Tuning a minibinder against an Acinetobacter SMI1/KNR4 protein

The starting design was a 78-residue minibinder that laid a helix and part of a beta sheet against an SMI1/KNR4 family protein from Acinetobacter. Every structure and outcome here came from computation, and none was measured in a lab.

Target sequence: MSKFVDACIQLKVLLNASQGKPIEFPSGVVYEFHLIKLYTLQEITSFELKFNLILPDSFKYFLSEVGASQLYVDNFGLGFDFIPLDEIYNFSSDVFLEMENPFPQLFLFASNTGRGDVIGFDLREAISDKMSIFSHEDDPETWLDDTEHWSTFENWLIQLVSSEAEIDLIYPISNGGI

Starting binder: MSEHLKRRLIRLAGHLRELLRRRGIREAYFVRELPNRTVIFRAILFERDGYEYVDLYVMILNEDGELVQSDELVARVR

Structure prediction before any mutation:
Amino acid sequence: MSKFVDACIQLKVLLNASQGKPIEFPSGVVYEFHLIKLYTLQEITSFELKFNLILPDSFKYFLSEVGASQLYVDNFGLGFDFIPLDEIYNFSSDVFLEMENPFPQLFLFASNTGRGDVIGFDLREAISDKMSIFSHEDDPETWLDDTEHWSTFENWLIQLVSSEAEIDLIYPISNGGI
Amino acid sequence: MSEHLKRRLIRLAGHLRELLRRRGIREAYFVRELPNRTVIFRAILFERDGYEYVDLYVMILNEDGELVQSDELVARVR
Repeated sequence: MSKFVDACIQLKVLLNASQGKPIEFPSGVVYEFHLIKLYTLQEITSFELKFNLILPDSFKYFLSEVGASQLYVDNFGLGFDFIPLDEIYNFSSDVFLEMENPFPQLFLFASNTGRGDVIGFDLREAISDKMSIFSHEDDPETWLDDTEHWSTFENWLIQLVSSEAEIDLIYPISNGGI
Repeated sequence: MSEHLKRRLIRLAGHLRELLRRRGIREAYFVRELPNRTVIFRAILFERDGYEYVDLYVMILNEDGELVQSDELVARVR
């Protein structure tokens, strides 16, 4: 069983145990987990066809096994929002407003509401789950300028789960990535 | 308030300070809607002793729209 599959299993357990109620972890930190939407392969494929894109295999596994969810949500609602597929285009439109929307080449799929950061894939190269976290302090037109050193979704999700969403640990690889 | 939550709030406040500064405004808020509550953050940029600060206030409404936490200062950052 891969560490990525194990992380997804752990998230499924947390979602089922929490169902919007706080869970105290051994460290003393308290989080809620909210499932929004589980996806079938057919729903994912329909979305890919609608936008003429191919999602990373690891992300499709996440959507079907964990679902679009709000993860590691604290008392003040700060945490990680994974955006439902039917809202992804509008989410990207809201981020870019008057600017040219780079969707689907830059595929924004989540946000860290505790920092106002958004999270996305570089989909210009098929068969890649390279992703990064973007700050509104940066110029969005530069977000895709150097993606070679970006982390993978698998590795990022493993770190998110193993660190219990410790912000300093899930951002520590900063040379062009998370 | 836990140290973990305090760190998250301090980071949010720092982000909002930069946002307010770049936009040339002194107050803004954003709303976080969850299935079981609505959380309203309000950030206020001010100057004291030659430094710019931001105060971060929070208000929480339950799913019926009733106030369950009044406007409370939760972070101040420089």

The binder's helix ran from target Y31, past D74 and L78, to R115, H136 and E137. Beside it, the sheet met the target loop spanning Y72 to G79, where F76 sat among binder residues L5, L9, V39, F41, V58 and I60. A script chose substitutions in the binder, and each mutant was built on the best design so far and compared with it.

The first mutant was R8M. In the binder's helix, R8 formed a salt bridge with target D74, hydrogen-bonded to the backbone of Y72 and L78, and lay against Y31 and L78. The mutant was predicted to be a far worse binder than the starting design. Methionine touched target G114 and I167 instead, and binder L12 lost its backbone hydrogen bond to G114. With no charge or side-chain hydrogen bond donors, methionine probably could not replace arginine's polar network.

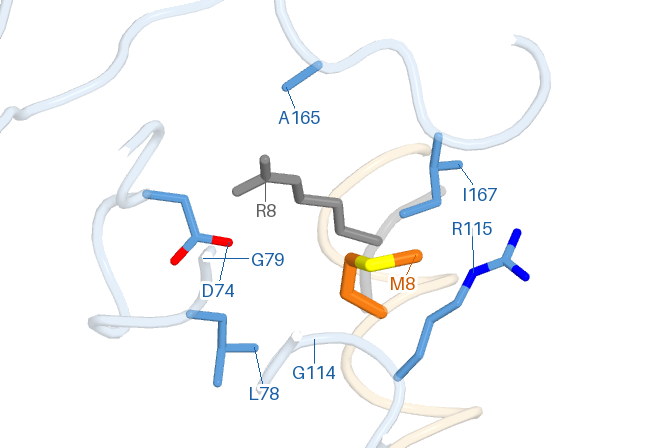
R8M near target D74, L78, G114 and I167, with the old side chain gray, the new one orange and target residues blue. Each close-up shows one of several predicted models, with close polar atoms joined by dashes; the text counts only contacts that most of the models share.

L5W+R8I changed the same arginine along with L5, which rested on target D74 and F76 one helical turn away. The computed verdict was a large loss. No reliable bound arrangement emerged, so there were no new contacts to read. Losing the arginine may have been enough, leaving tryptophan's effect unknown.

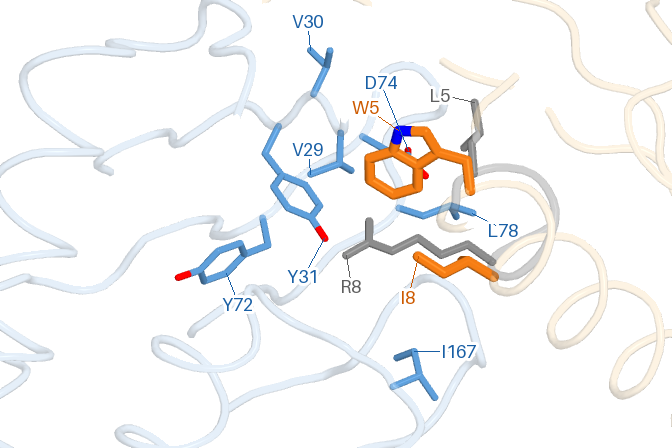
L5W+R8I near target Y31, Y72, D74 and L78.

L9F+V58W enlarged two residues that touched target F76, one from the helix and one from the third strand. The modelled grip loosened sharply, and the binder's placement was again uncertain. Two added aromatic side chains plausibly overfilled the space around F76.

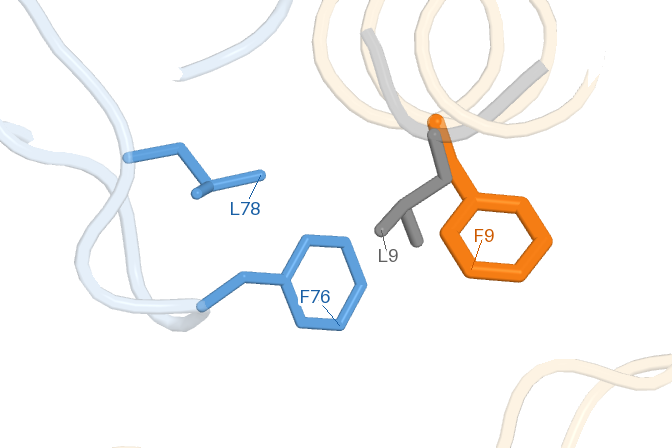
L9F beside target F76 and L78.

R11I+H15F altered the middle of the helix. R11 paired with target D168 and touched I167, but also pressed against the positively charged R115. H15 lay on target R115 and H136 and hydrogen-bonded to the R115 backbone. The predicted outlook was positive, and this became the best design so far. I11 rested on R115, while F15 covered R115, G116 and H136. Relief of charge repulsion and broader nonpolar contact may have outweighed the lost polar bonds, though the two substitutions could not be credited separately.

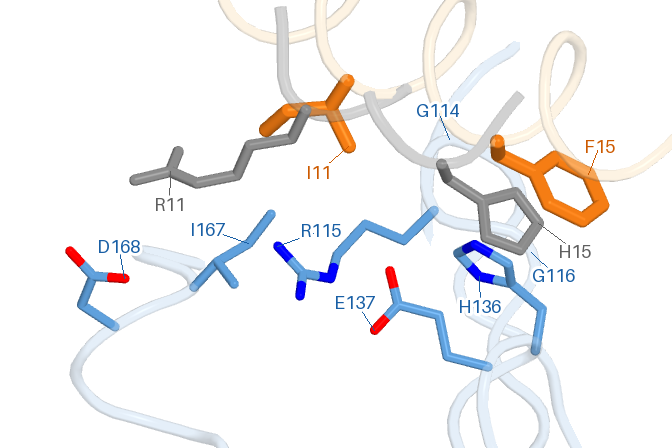
R11I+H15F near target R115, G116, H136 and D168.

F15D+R22Y replaced that new ring, together with R22, which hydrogen-bonded to the backbone of target H136. This mutant was expected to attach much less firmly. D15 gained a salt bridge with target R115 but sat near the negative E137, and Y22 found no lasting contact. The backbone bond between binder L12 and target G114 also disappeared. One new charge pair apparently could not repay these losses.

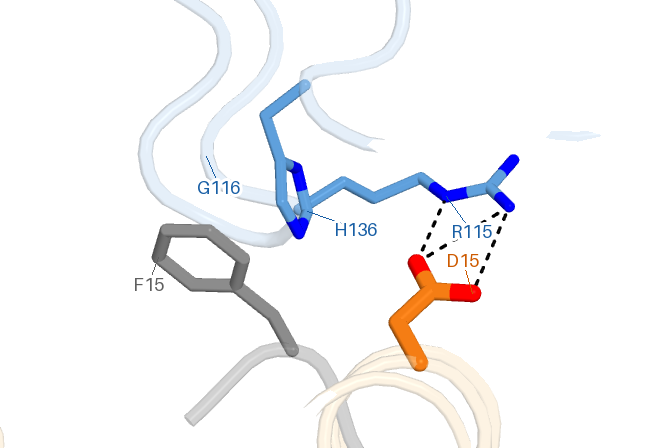
F15D beside target R115, G116 and H136.

F15Y+I60G added a hydroxyl to the ring lying on target R115, G116 and H136, and removed a third-strand side chain that touched F76. Predicted affinity fell steeply. Tyrosine kept the same partners, whereas glycine lost hold of F76. That made I60G the likelier cause, especially as glycine also tends to destabilize strands.

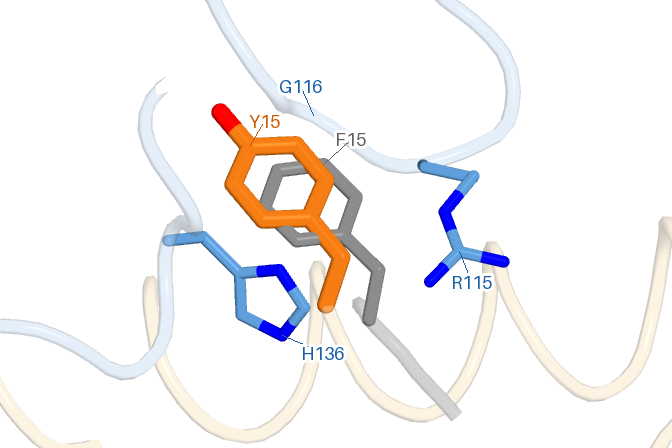
F15Y beside target R115, G116 and H136.

R32M came alone. From the first strand, R32 formed a salt bridge with target D81, hydrogen-bonded to the G77 backbone and leaned on G77, L78 and T113. The mutant was modelled as a much poorer binder. Methionine still touched L78 and T113 but made neither polar bond, suggesting that arginine's charged tip mattered more than its greasy stem.

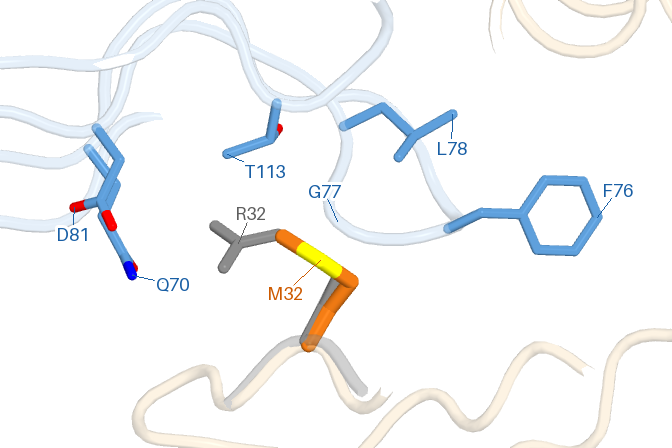
R32M among target G77, L78, D81 and T113.

R8H+V39R changed the arginine bound to target D74 and the Y72 and L78 backbone, plus a second-strand valine touching F76. The prediction came back as a heavy loss, with no trustworthy placement on the target. A long, charged side chain probably suited the nonpolar surroundings of F76 poorly, but the change at position 8 clouded that reading.

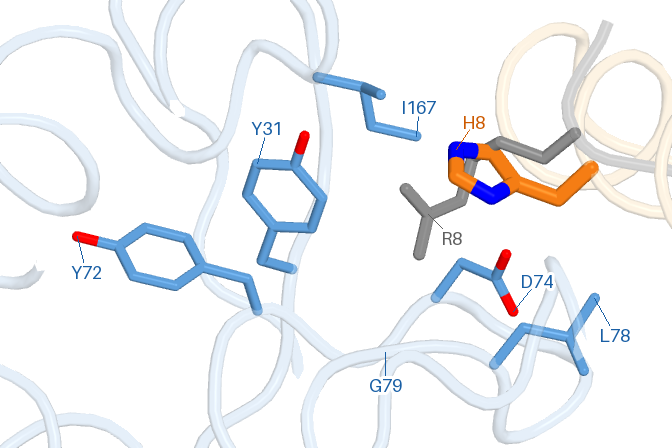
R8H near target Y72, D74 and L78, with the mutant laid onto the earlier design's pose.

R8H was then tried by itself, replacing the same anchor to target D74, Y72 and L78. Its computed grip was much weaker too. Histidine managed a hydrogen bond to D74, but being shorter and mostly neutral, it kept neither the salt bridge nor the backbone bonds. This mutant did settle on the target, hinting that V39R had done additional harm.

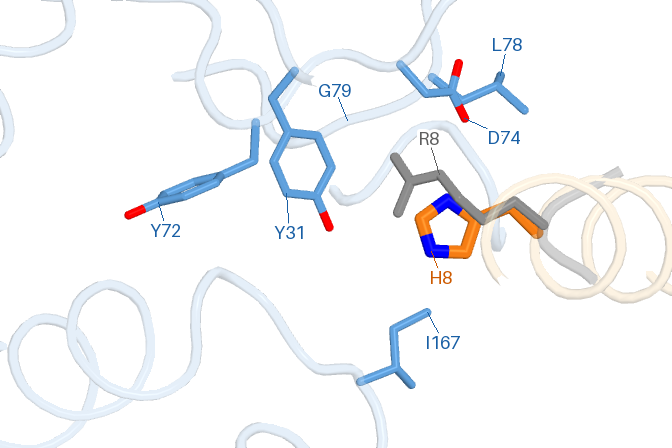
R8H near target Y31, Y72, D74 and L78.

I11R+F15Y restored the original arginine where isoleucine touched target R115, and put tyrosine on the R115, G116 and H136 patch. The outlook for binding was predicted to be negative. R11 recovered its salt bridge with target D168, along with its uncomfortable closeness to R115, while Y15 kept the ring's contacts. Renewed repulsion was a plausible cause, though a cost from the hydroxyl could not be excluded.

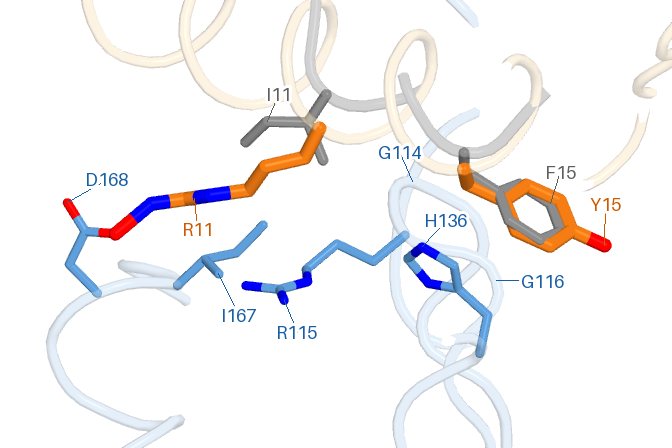
I11R+F15Y near target R115, G116, H136 and D168.

L12F+E18D changed two more helix positions. L12 lay against target L78 and G114, sharing a backbone hydrogen bond with G114, while E18 only grazed H136. The mutant was expected to attach more firmly, and both substitutions were carried forward. F12 preserved leucine's contacts, D18 hydrogen-bonded to target H136 despite the nearby negative E137, and binder M1 reached F76. Fuller packing by the ring, the new hydrogen bond, or both might have explained the gain.

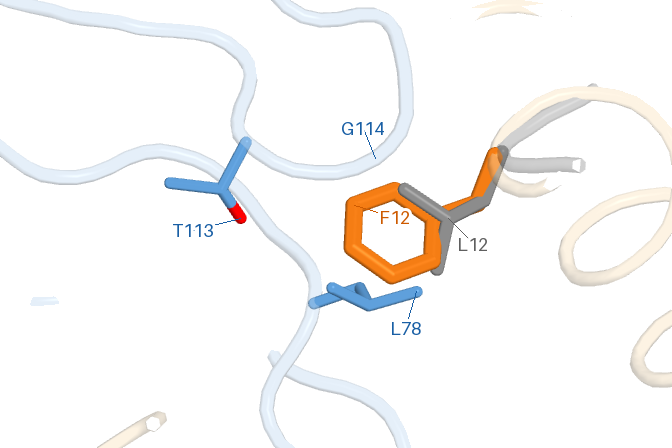
L12F beside target L78, T113 and G114.

V58A trimmed a third-strand residue in contact with target F76. Predicted affinity rose, making this the best design so far. Alanine still touched F76, and binder Q69 now did too. Binder R8 also picked up its bond to the target Y72 backbone, and L34 its contact with V73. A smaller side chain may have let the target loop seat more comfortably, consistent with the poor showing of the mutant that carried tryptophan here.

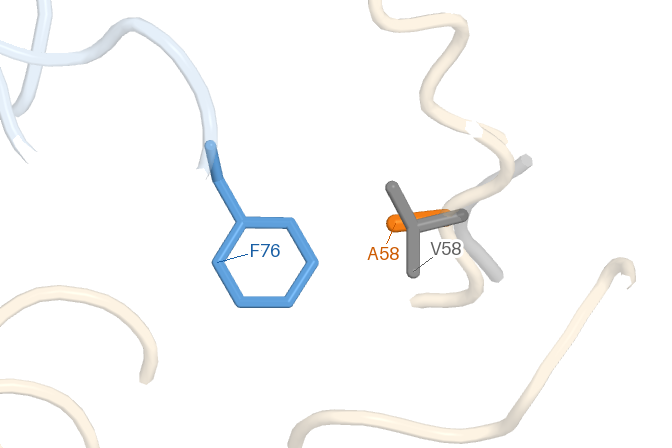
V58A beside target F76.

R22T+R37V replaced two arginines. R22 by now only brushed target H136, while R37, on the second strand, paired with E32 and hydrogen-bonded to the backbone of D74 and N75. The mutant was predicted to bind far worse. Neither new side chain held a persistent contact. R37 had much more to lose, so its removal was probably the main cost.

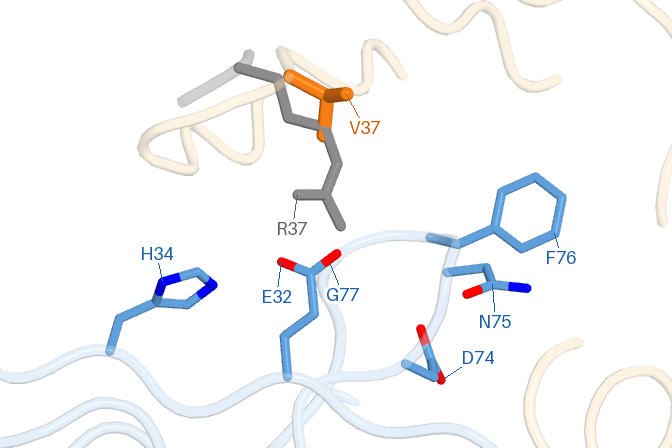
R37V near target E32, D74 and N75.

In H4I+L9Y, the outgoing histidine touched target V29 and Y31 and hydrogen-bonded to Y31, and the outgoing leucine touched F76. The computed verdict was a loss. Y9 gained a hydrogen bond to target D74 and contacts with D74 and L78, but I4 only skimmed Y31 and E166, and binder L5 slipped off F76. The lost histidine bond or displacement of neighbors by tyrosine could have outweighed the additions.

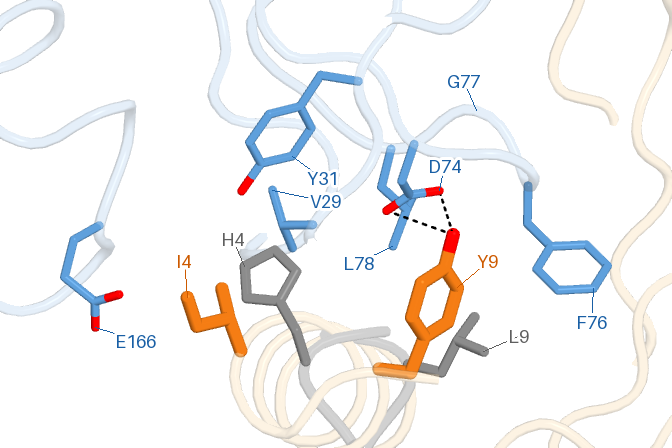
H4I+L9Y near target V29, Y31, D74 and F76.

R8F+R22K put a ring in place of the arginine bound to target D74, Y72 and L78, and changed the arginine that brushed H136. The modelled hold weakened greatly. K22 bonded to the H136 backbone, but F8 lay against target Y31 and I167, and binder H4 lost Y31 altogether. As with the other replacements at position 8, the missing polar network was the likely problem.

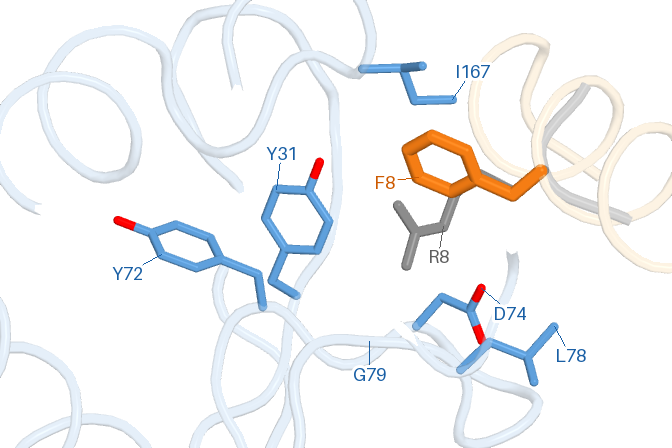
R8F near target Y31, Y72, D74 and I167.

R7K+F15I changed R7, which paired with target D168 close to the positive R115, and the ring covering R115, G116 and H136. The predicted outlook was strongly negative. K7 formed salt bridges with target E166 and D168, but I15 no longer reached G116, and the hydrogen bonds from binder F12 to G114 and D18 to H136 vanished. A branched side chain may have seated this stretch of helix less well than a flat ring.

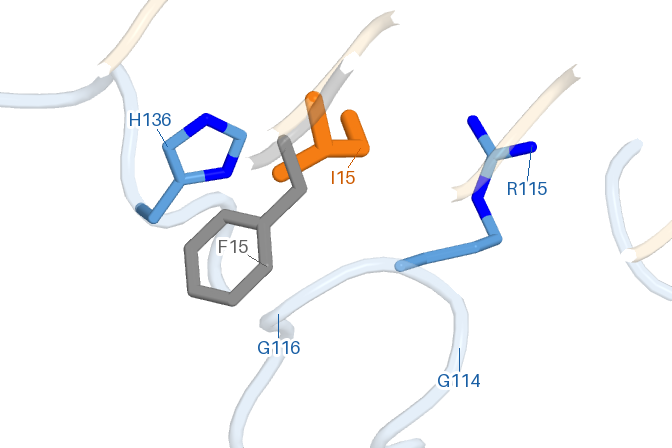
F15I beside target G114, R115, G116 and H136.

L34H+F41L changed two sheet residues, with L34 resting on target V73 and G77, and F41 on F76 and L78. The mutant was expected to attach far less firmly. The new histidine kept leucine's partners, touched the target's own H34 and hydrogen-bonded to Q70 and the G77 backbone. However, L41 hardly reached F76 or L78, and binder Q69 lost F76. Thinner packing around F76 probably cost more than the new bonds returned.

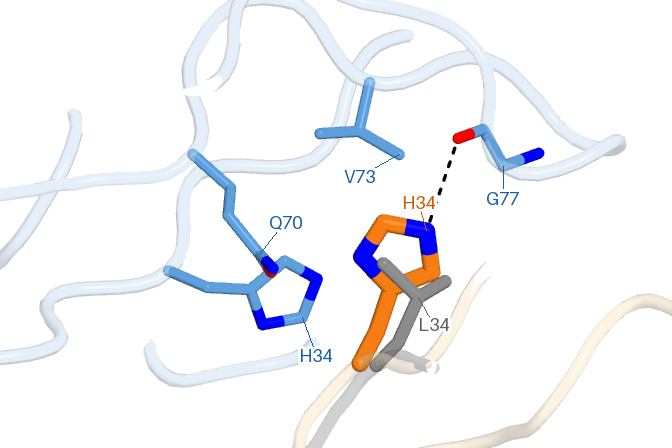
Binder L34H among target H34, Q70, V73 and G77.

The best design overall carried R11I+L12F+H15F+E18D+V58A. Its modelled interface was confident, and it was predicted to bind far better than the starting design.

Final binder: MSEHLKRRLIIFAGFLRDLLRRRGIREAYFVRELPNRTVIFRAILFERDGYEYVDLYAMILNEDGELVQSDELVARVR

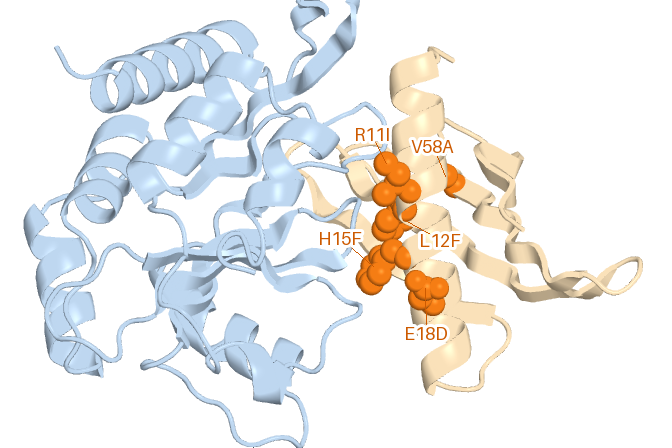
The final complex, with the target pale blue, the binder pale orange and side chains that differ from the start as orange spheres.

For this target, the predictions favored arginines that combined a salt bridge with hydrogen bonds to the backbone of the Y72 to G79 loop. Binder R8 paired with target D74, R32 with D81 and R37 with E32. Single substitutions supported the first two directly, while the evidence for R37 came from a double mutant.

Around target F76, the predictions favored a fitted nonpolar pocket, with binder L5, L9, V39, F41 and I60 retained and a small alanine at 58. Along the helix, they favored H4 against target Y31, isoleucine at 11 beside R115, phenylalanines at 12 and 15 over L78 and G114 to G116, and aspartate at 18 by H136, although those preferences all came from paired changes.

The changes to avoid, by these predictions, were replacing the anchoring arginines, crowding or charging the F76 pocket, shrinking positions 41 or 60, and giving up the ring at 15. A positive charge at 11 also looked unfavorable. Several mutants gained a salt bridge or hydrogen bond and still fared worse, so a new contact was no reason to sacrifice an established one.